Student: The target is a DUF2007 domain-containing protein from Thermotogaceae: MWKILFEQIDFTTANLIKALLEDNGVEVVIKSAKEFDPVIFGQGGMVQILVKEEDFEKAQQLLKEAQADEQNSSL

The starting nanobody, numbered sequentially, is: QVQLVESGGGLVQAGDSLRLSCAASGRTSSILTMGWFRQAPGKERERVASIFSIGGVTDYADSVKGRFTISRDNAKRTLYLQMNTLKPEDTAVYYCAANSDDGAAYWGQGTQVTVSS

Predicted starting complex, target first:
Amino acid sequence: MWKILFEQIDFTTANLIKALLEDNGVEVVIKSAKEFDPVIFGQGGMVQILVKEEDFEKAQQLLKEAQADEQNSSL
Amino acid sequence: QVQLVESGGGLVQAGDSLRLSCAASGRTSSILTMGWFRQAPGKERERVASIFSIGGVTDYADSVKGRFTISRDNAKRTLYLQMNTLKPEDTAVYYCAANSDDGAAYWGQGTQVTVSS
Repeated sequence: MWKILFEQIDFTTANLIKALLEDNGVEVVIKSAKEFDPVIFGQGGMVQILVKEEDFEKAQQLLKEAQADEQNSSL
Repeated sequence: QVQLVESGGGLVQAGDSLRLSCAASGRTSSILTMGWFRQAPGKERERVASIFSIGGVTDYADSVKGRFTISRDNAKRTLYLQMNTLKPEDTAVYYCAANSDDGAAYWGQGTQVTVSS
């Protein structure tokens, strides 16, 4: 079962998150916030990110750890 | 949990510069990404610029590359948009947006930017 990790997020950022999660073994689906979006950049640019239910907590933890690592390394 | 308030909009002439600010309050340490969006009358909202906290990656719409600069001051919990060489086509309501690491999205109320020729 697919679970919404991000309901509304910028498409460019969503692809960065997808790459990070997939590098760590989490399957990611990106869907348009509308049923279809003929011009992603011209339709508000917002998408949904979905992960499998069993990966939901892992995905959140990976993002929190990556963010924490950035804060510690940006002296 | 996060509140966003834009400021710095106004009426300017073509060729002028303007800097927008977005003050974040609440659980700002959880903010994973921030960005600027705009909506002109009769048009759909479009992304202007974004910044992702992981790696500090920025991205810009083609229409503003080279003219606009997004930046973030973590100490002040403020997002900026420096807009140079403004054009009448940049006229819009500008919105600040953020996503928390738990997936929640937050939007400001918007600030009007009007560029006359």

Tutor: Every binding effect here is a prediction from computed structures, not a measurement.

Student: Binder Phe52, in CDR2, rests on target Thr13, Leu16 and Ile17, while binder Ser53 grazes target Gln67 and Glu70. Does Phe52Tyr/Ser53Thr reduce the hold?

Tutor: Yes, the predicted hold is reduced, and no reliable pose emerges. A hydroxyl may suit that greasy patch poorly, though either swap could be responsible. The starting design remains our template.

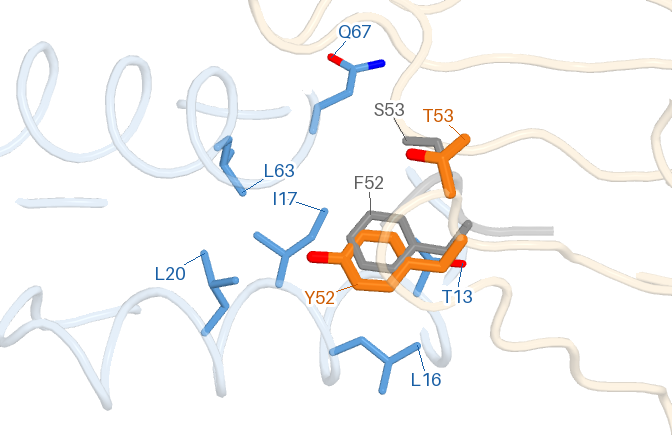
Phe52Tyr/Ser53Thr near target Thr13, Leu16, Ile17 and Gln67, with old side chains gray, new ones orange and target residues blue. Dashes in these pictures mark polar contacts in a single prediction; the text counts only contacts that most of the models share.

Student: Does Phe52Trp/Asp102Lys improve binding? Asp102, in CDR3, skims target Leu5 and Gln60.

Tutor: No, predicted binding is far worse, with no dependable placement. The larger ring may not fit, or the charge reversal may hurt.

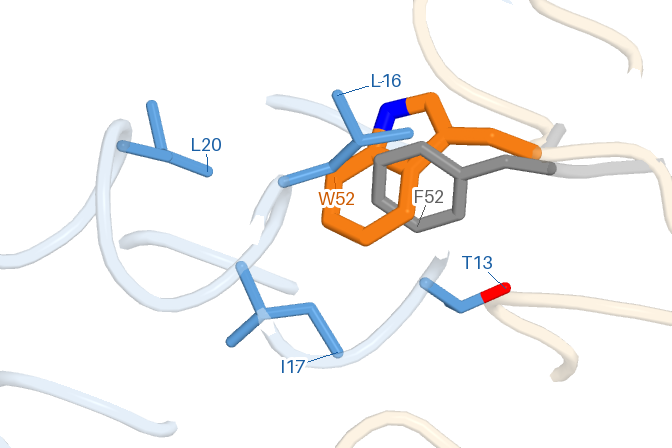
Phe52Trp beside target Thr13, Leu16, Ile17 and Leu20.

Student: Where does Phe52Asn/Gly55Asp/Ala105Tyr stand? Gly55 makes a backbone hydrogen bond to target Glu70, and Ala105 just reaches target Gln8.

Tutor: Far behind the template in predicted binding, and its pose is uncertain. Losing the ring or putting an acid near target Glu70 could each be costly.

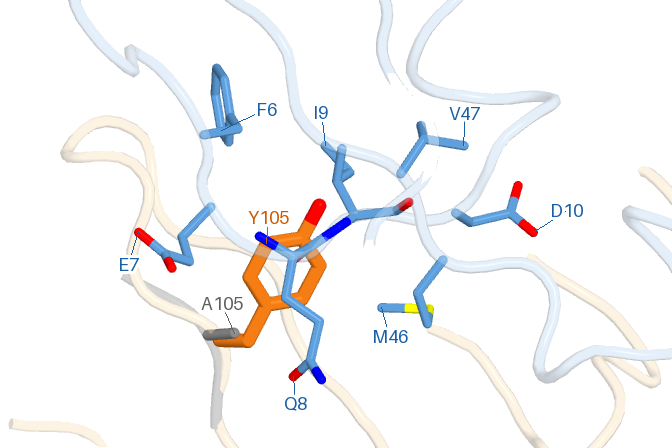
Ala105Tyr laid onto the earlier pose, near target Gln8 and Met46.

Student: Would Ala105Leu alone, at that faint contact, loosen the grip?

Tutor: No, the modelled grip tightens, making this the template. Leu105 settles against target Gln8, which loses its packing and hydrogen bond with binder Trp107. Leucine probably covers surface that alanine cannot reach.

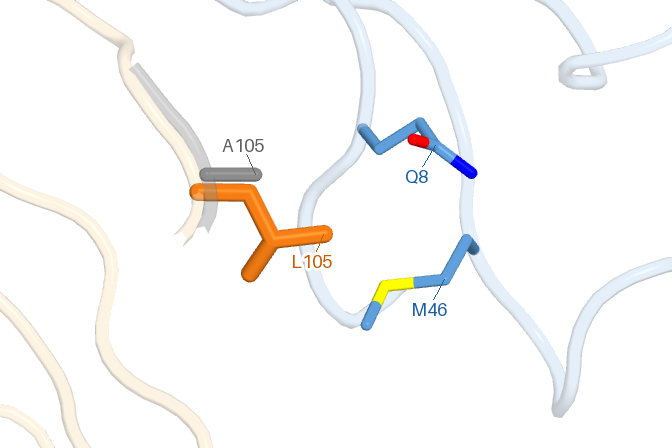
Ala105Leu beside target Gln8 and Met46.

Student: Does Ile31Lys/Ile54Met/Asp101Asn weaken the hold? Ile31 has a backbone hydrogen bond to target Gln67, Ile54 meets target Leu20, Ala66 and Glu70, and Asp101 meets target Lys64.

Tutor: Yes, the predicted hold is much weaker. Without a trustworthy pose, contacts cannot explain why.

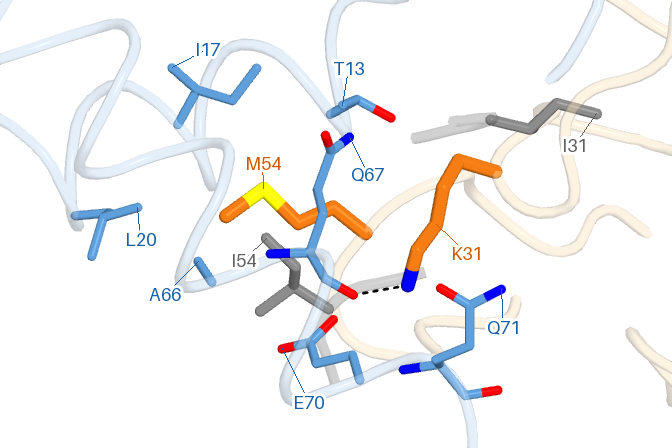
Ile31Lys/Ile54Met near target Leu20, Ala66, Gln67 and Glu70.

Student: Does Ile31Tyr/Phe52Val/Ser53Asn, at those contacts around target Gln67 and Leu16, improve binding?

Tutor: No, computed binding is far worse, with no settled pose. Every mutant replacing Phe52 has suffered, suggesting that its ring matters, although none changes it alone.

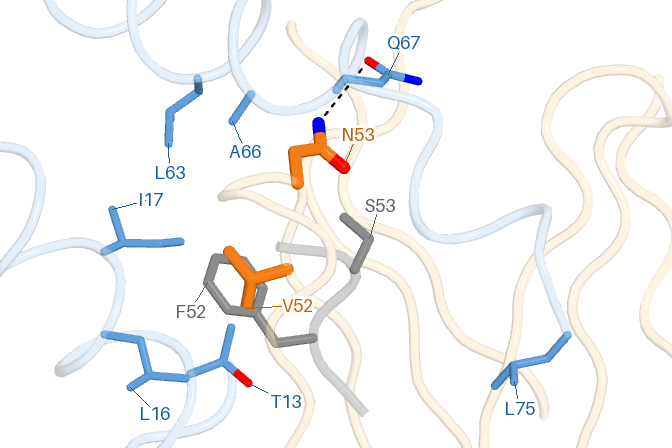
Phe52Val/Ser53Asn near target Thr13, Leu16, Ile17 and Gln67.

Student: Where does Ser53Tyr/Ile54Pro/Asp101Trp stand? The old residues lie along the target helix bearing Lys64, Ala66 and Glu70.

Tutor: Ahead in predicted binding, so it becomes the template. Trp101 spreads over target Gln60, Leu63 and Lys64, Pro54 touches target Ala66, and Tyr53 grazes target Glu70, which gains a salt bridge with binder Arg72. Binder Leu32 and Phe52 reach target Ile17 and Leu20 respectively, though some packing on target Ile9 and Thr13 goes. The broad indole and a stiffer CDR2 may both help.

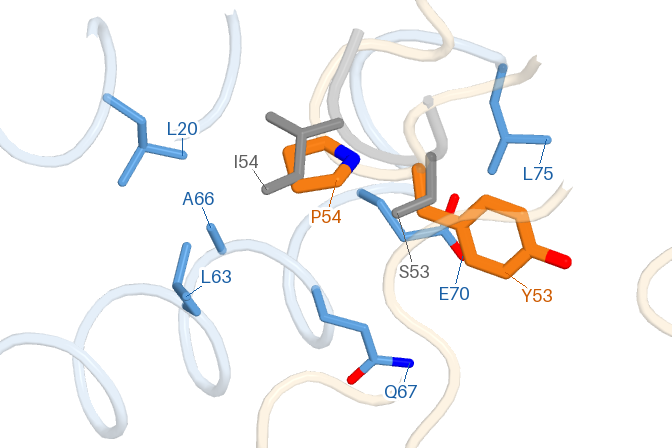
Ser53Tyr/Ile54Pro near target Leu20, Ala66, Gln67 and Glu70.

Student: Would Gly103Ala lose grip? Gly103 lightly brushes target Leu5 and Phe6.

Tutor: Yes, the expected grip loosens greatly. Ala103 meets target Phe6, but binder Leu32 loses that ring, and binder Asp102 loses its backbone hydrogen bond to target Gln60. Even a methyl group seems to disturb this loop.

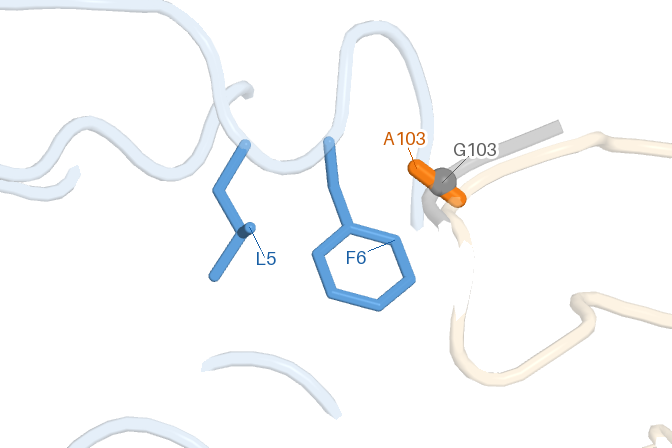
Gly103Ala beside target Leu5 and Phe6.

Student: Does Val57Gly/Trp101Val reduce the hold? Val57 leans on target Leu16, and Trp101 covers target Gln60, Leu63 and Lys64.

Tutor: Yes, the predicted hold drops sharply. Gly57 has no lasting contact, Val101 reaches only target Lys64 and Gln67, and the hydrogen bond to target Gln60 goes. Both swaps remove nonpolar surface, a likely cost.

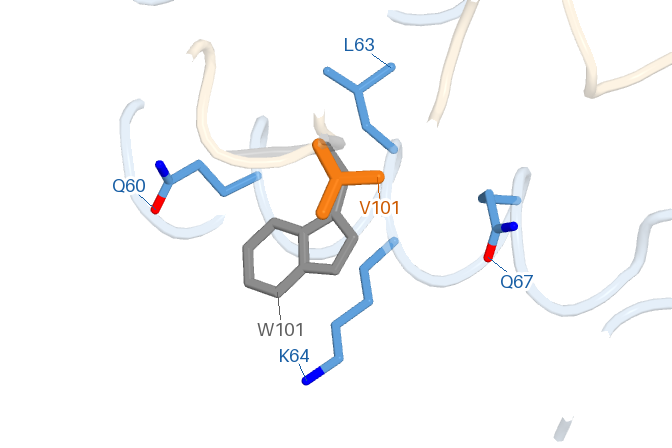
Trp101Val near target Gln60, Leu63, Lys64 and Gln67.

Student: Does Ser29Asp/Asp59Tyr improve binding? Ser29 has a backbone hydrogen bond to target Gln67, and Asp59 sits against target Thr12.

Tutor: No, it worsens predicted binding. Both contacts persist, and binder Arg47 even gains a hydrogen bond to target Thr12, so the contacts leave this unexplained.

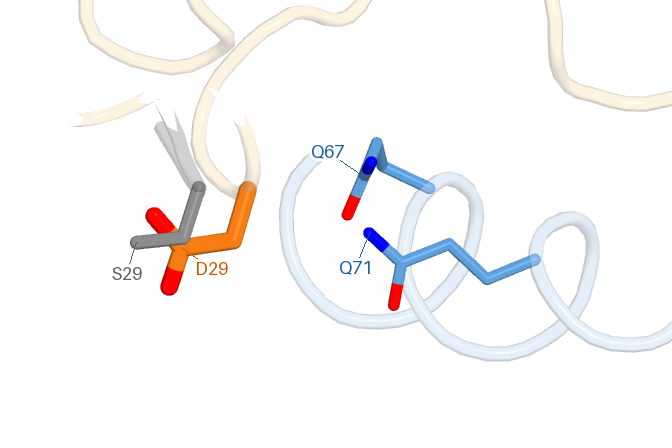
Ser29Asp beside target Gln67 and Gln71.

Student: Where does Pro54Arg stand, replacing the proline against target Ala66?

Tutor: Far behind the template, by prediction. Arg54 finds no stable partner, the bond to target Gln60 disappears, and binder Trp107 leaves target Met46. A long, charged side chain probably suits this largely nonpolar spot poorly.

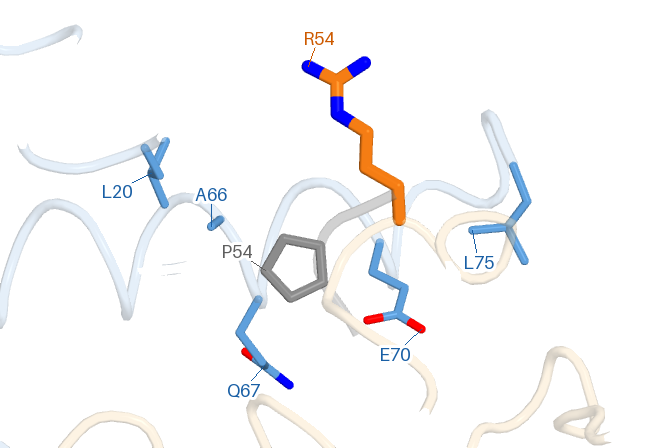
Pro54Arg near target Leu20, Ala66, Gln67 and Glu70.

Student: Would Asn99Asp lose grip? Asn99 nestles against target Phe6 and Ile9 and hydrogen-bonds to the backbone of target Gln8.

Tutor: Yes, the modelled grip is far looser, with no convincing pose. Aspartate has a similar shape, but its side chain cannot donate a hydrogen bond and would put charge beside nonpolar residues, which may explain the loss.

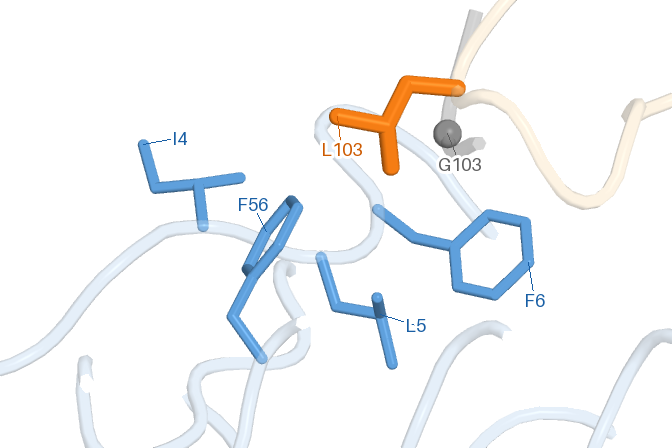
Gly103Leu near target Ile4, Leu5, Phe6 and Phe56.

Student: Before leaving CDR3, does Tyr53Gly/Gly103Leu reduce the hold? Tyr53 grazes target Glu70, and Gly103 skims target Leu5 and Phe6.

Tutor: Yes, the predicted hold is greatly reduced, and the placement is uncertain. Leucine may crowd a position where even alanine hurts, though removing the tyrosine could contribute.

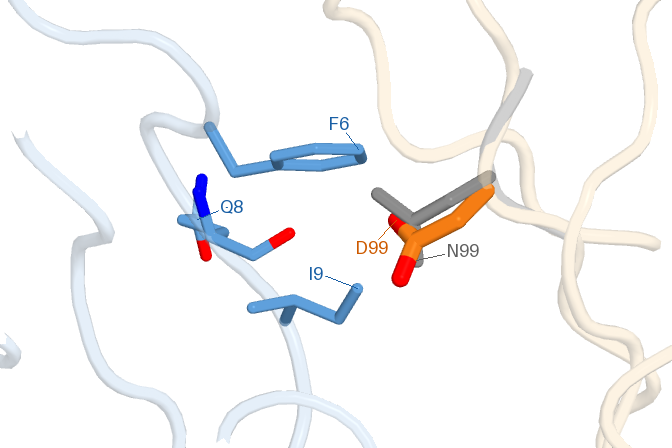
Asn99Asp laid onto the earlier pose, near target Phe6, Gln8 and Ile9.

Student: Does Thr33Ile improve binding? Thr33, in CDR1, touches target Thr13.

Tutor: No, computed binding is much worse. Ile33 adds target Ile9, but binder Leu32 and Asn99 both lose target Phe6, and the bond to target Gln60 goes. The extra bulk may displace its neighbours.

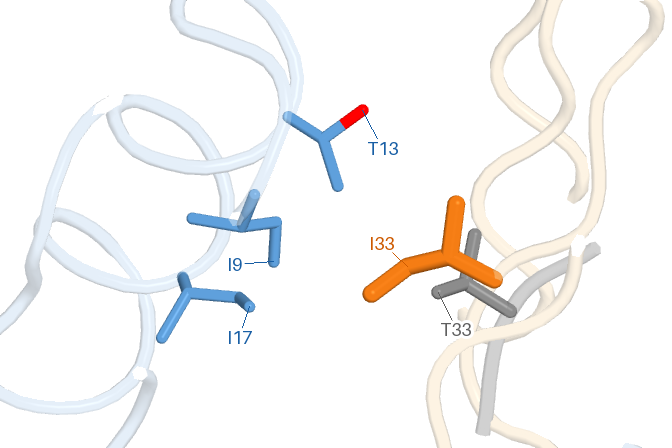
Thr33Ile beside target Ile9, Thr13 and Ile17.

Student: Where does Pro54Arg/Gly56Asp stand? Pro54 meets target Ala66, while Gly56 has no regular partner.

Tutor: Far behind in predicted binding. Arg54 now lies against target Glu70, and Asp56 stays free. Binder Ser50 gains a hydrogen bond to target Asp10, but binder Phe52 trades target Leu20 for Thr13, and binder Trp107 leaves target Met46. The polar gains apparently cannot repay the lost packing.

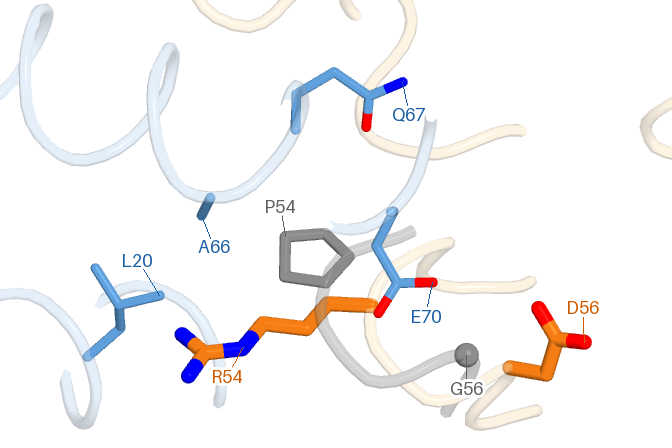
Pro54Arg/Gly56Asp near target Leu20, Ala66, Gln67 and Glu70.

Student: Would Gly56Leu/Ser100Leu lose grip? Gly56 is unengaged, and Ser100 only brushes target Phe6.

Tutor: No, the predicted grip tightens, and this becomes the template. Leu56 merely grazes target Glu70, and Leu100 target Phe6. However, binder Phe52, Pro54 and Trp101 gain target Thr13, Leu20 and Gln67 respectively, while binder Ile31 loses its backbone bond. The benefit may be indirect, through how the loops sit.

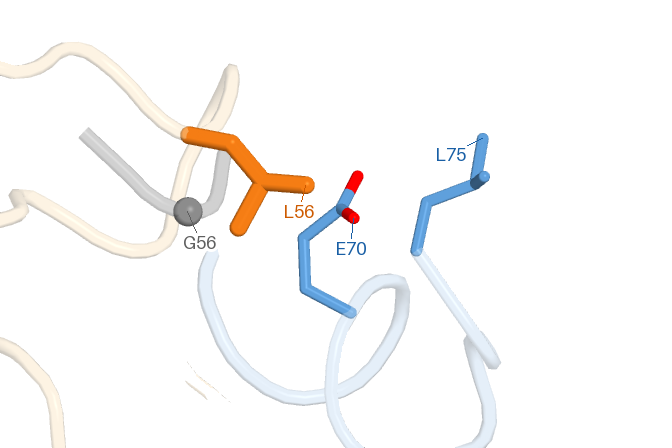
Gly56Leu near target Glu70 and Leu75.

Student: Does Tyr53Ser/Pro54Ile/Leu56Gly weaken the hold? Tyr53 now meets target Gln71, Pro54 covers target Leu20, Ala66 and Gln67, and Leu56 skims target Glu70.

Tutor: Yes, the modelled hold is far weaker. Ile54 reaches target Leu20, Ala66 and Glu70, but Ser53 and Gly56 offer little contact. Despite gains at target Ile9 and Thr12, binder Phe52 loses target Leu20 and binder Trp101 loses target Gln67. The replaced trio probably helps seat those rings.

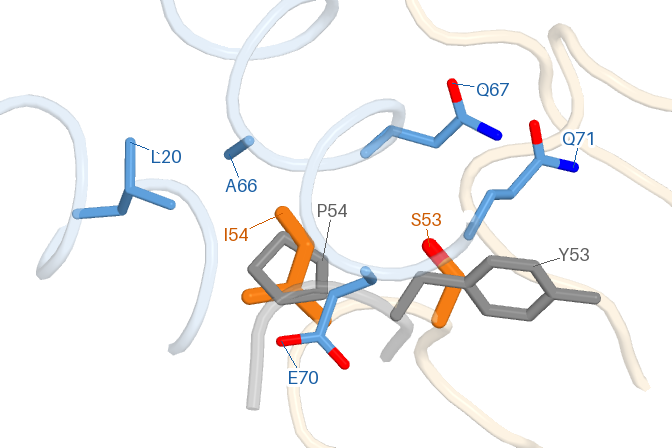
Tyr53Ser/Pro54Ile near target Leu20, Ala66, Glu70 and Gln71.

Student: Does Ser50Tyr/Leu56Phe improve binding? Ser50 just reaches target Asp10 and Thr13, as Leu56 does target Glu70.

Tutor: No, predicted binding is far worse. Tyr50 presses on target Asp10 and Phe56 on target Glu70, but binder Phe52 and Pro54 both lose target Leu20. The new rings may lever CDR2 away.

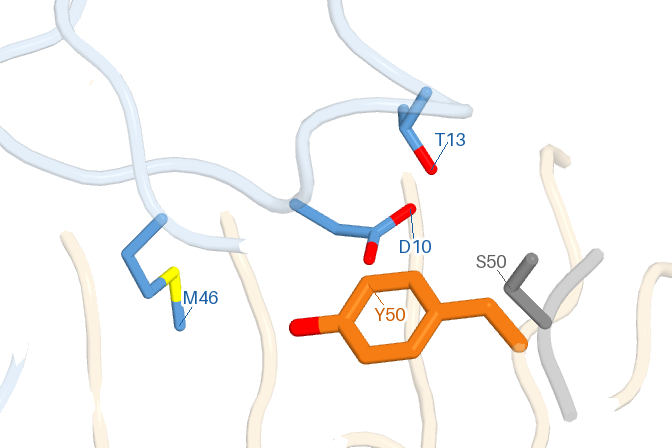
Ser50Tyr near target Asp10, Thr13 and Met46.

Student: Where does Pro54Ile/Val57Thr/Leu105Ala stand? The old residues touch target Leu20, Leu16 and Gln8 respectively.

Tutor: Far behind the template in computed binding. Ile54 and Thr57 keep their positions' contacts, but Ala105 loses target Gln8. Binder Ile31 and Asp59 regain hydrogen bonds, yet binder Phe52 and Trp101 again lose target Leu20 and Gln67. Reduced packing is a plausible cause, with no single swap isolated.

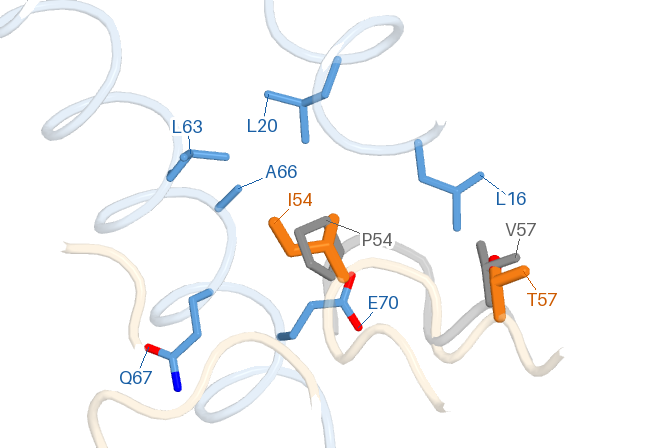
Pro54Ile/Val57Thr near target Leu16, Leu20, Ala66 and Gln67.

Student: Which design is best overall?

Tutor: The one carrying Ser53Tyr/Ile54Pro/Gly56Leu/Ser100Leu/Asp101Trp/Ala105Leu, with a confidently modelled interface and far better predicted binding than the start: QVQLVESGGGLVQAGDSLRLSCAASGRTSSILTMGWFRQAPGKERERVASIFYPGLVTDYADSVKGRFTISRDNAKRTLYLQMNTLKPEDTAVYYCAANLWDGALYWGQGTQVTVSS

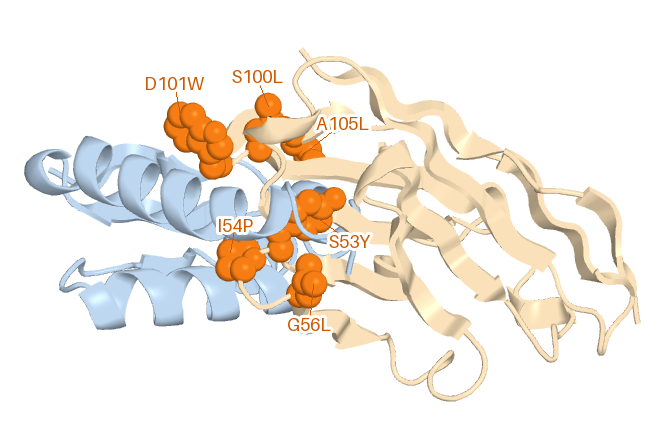
The final complex, with the target pale blue, the binder pale orange and side chains that differ from the start as orange spheres.

Student: What does this target want from a binder?

Tutor: The predictions favor nonpolar cover for its helices: binder Phe52 on target Thr13, Leu16, Ile17 and Leu20, a compact Pro54 against target Leu20 and Ala66, and a broad Trp101 along target Gln60 to Gln67. Binder Leu32 covers target Phe6, Val57 meets target Leu16, and Leu105 reaches target Gln8. Binder Tyr53, Leu56 and Leu100 may support this fit, though they, like Pro54 and Trp101, arrive only in combinations.

They also favor keeping the binder's neutral amide at 99, small threonine at 33 and glycine at 103. Avoid arginine at 54, acid at 99, and added bulk that gains one contact while pulling neighbours off target Phe6 or Leu20.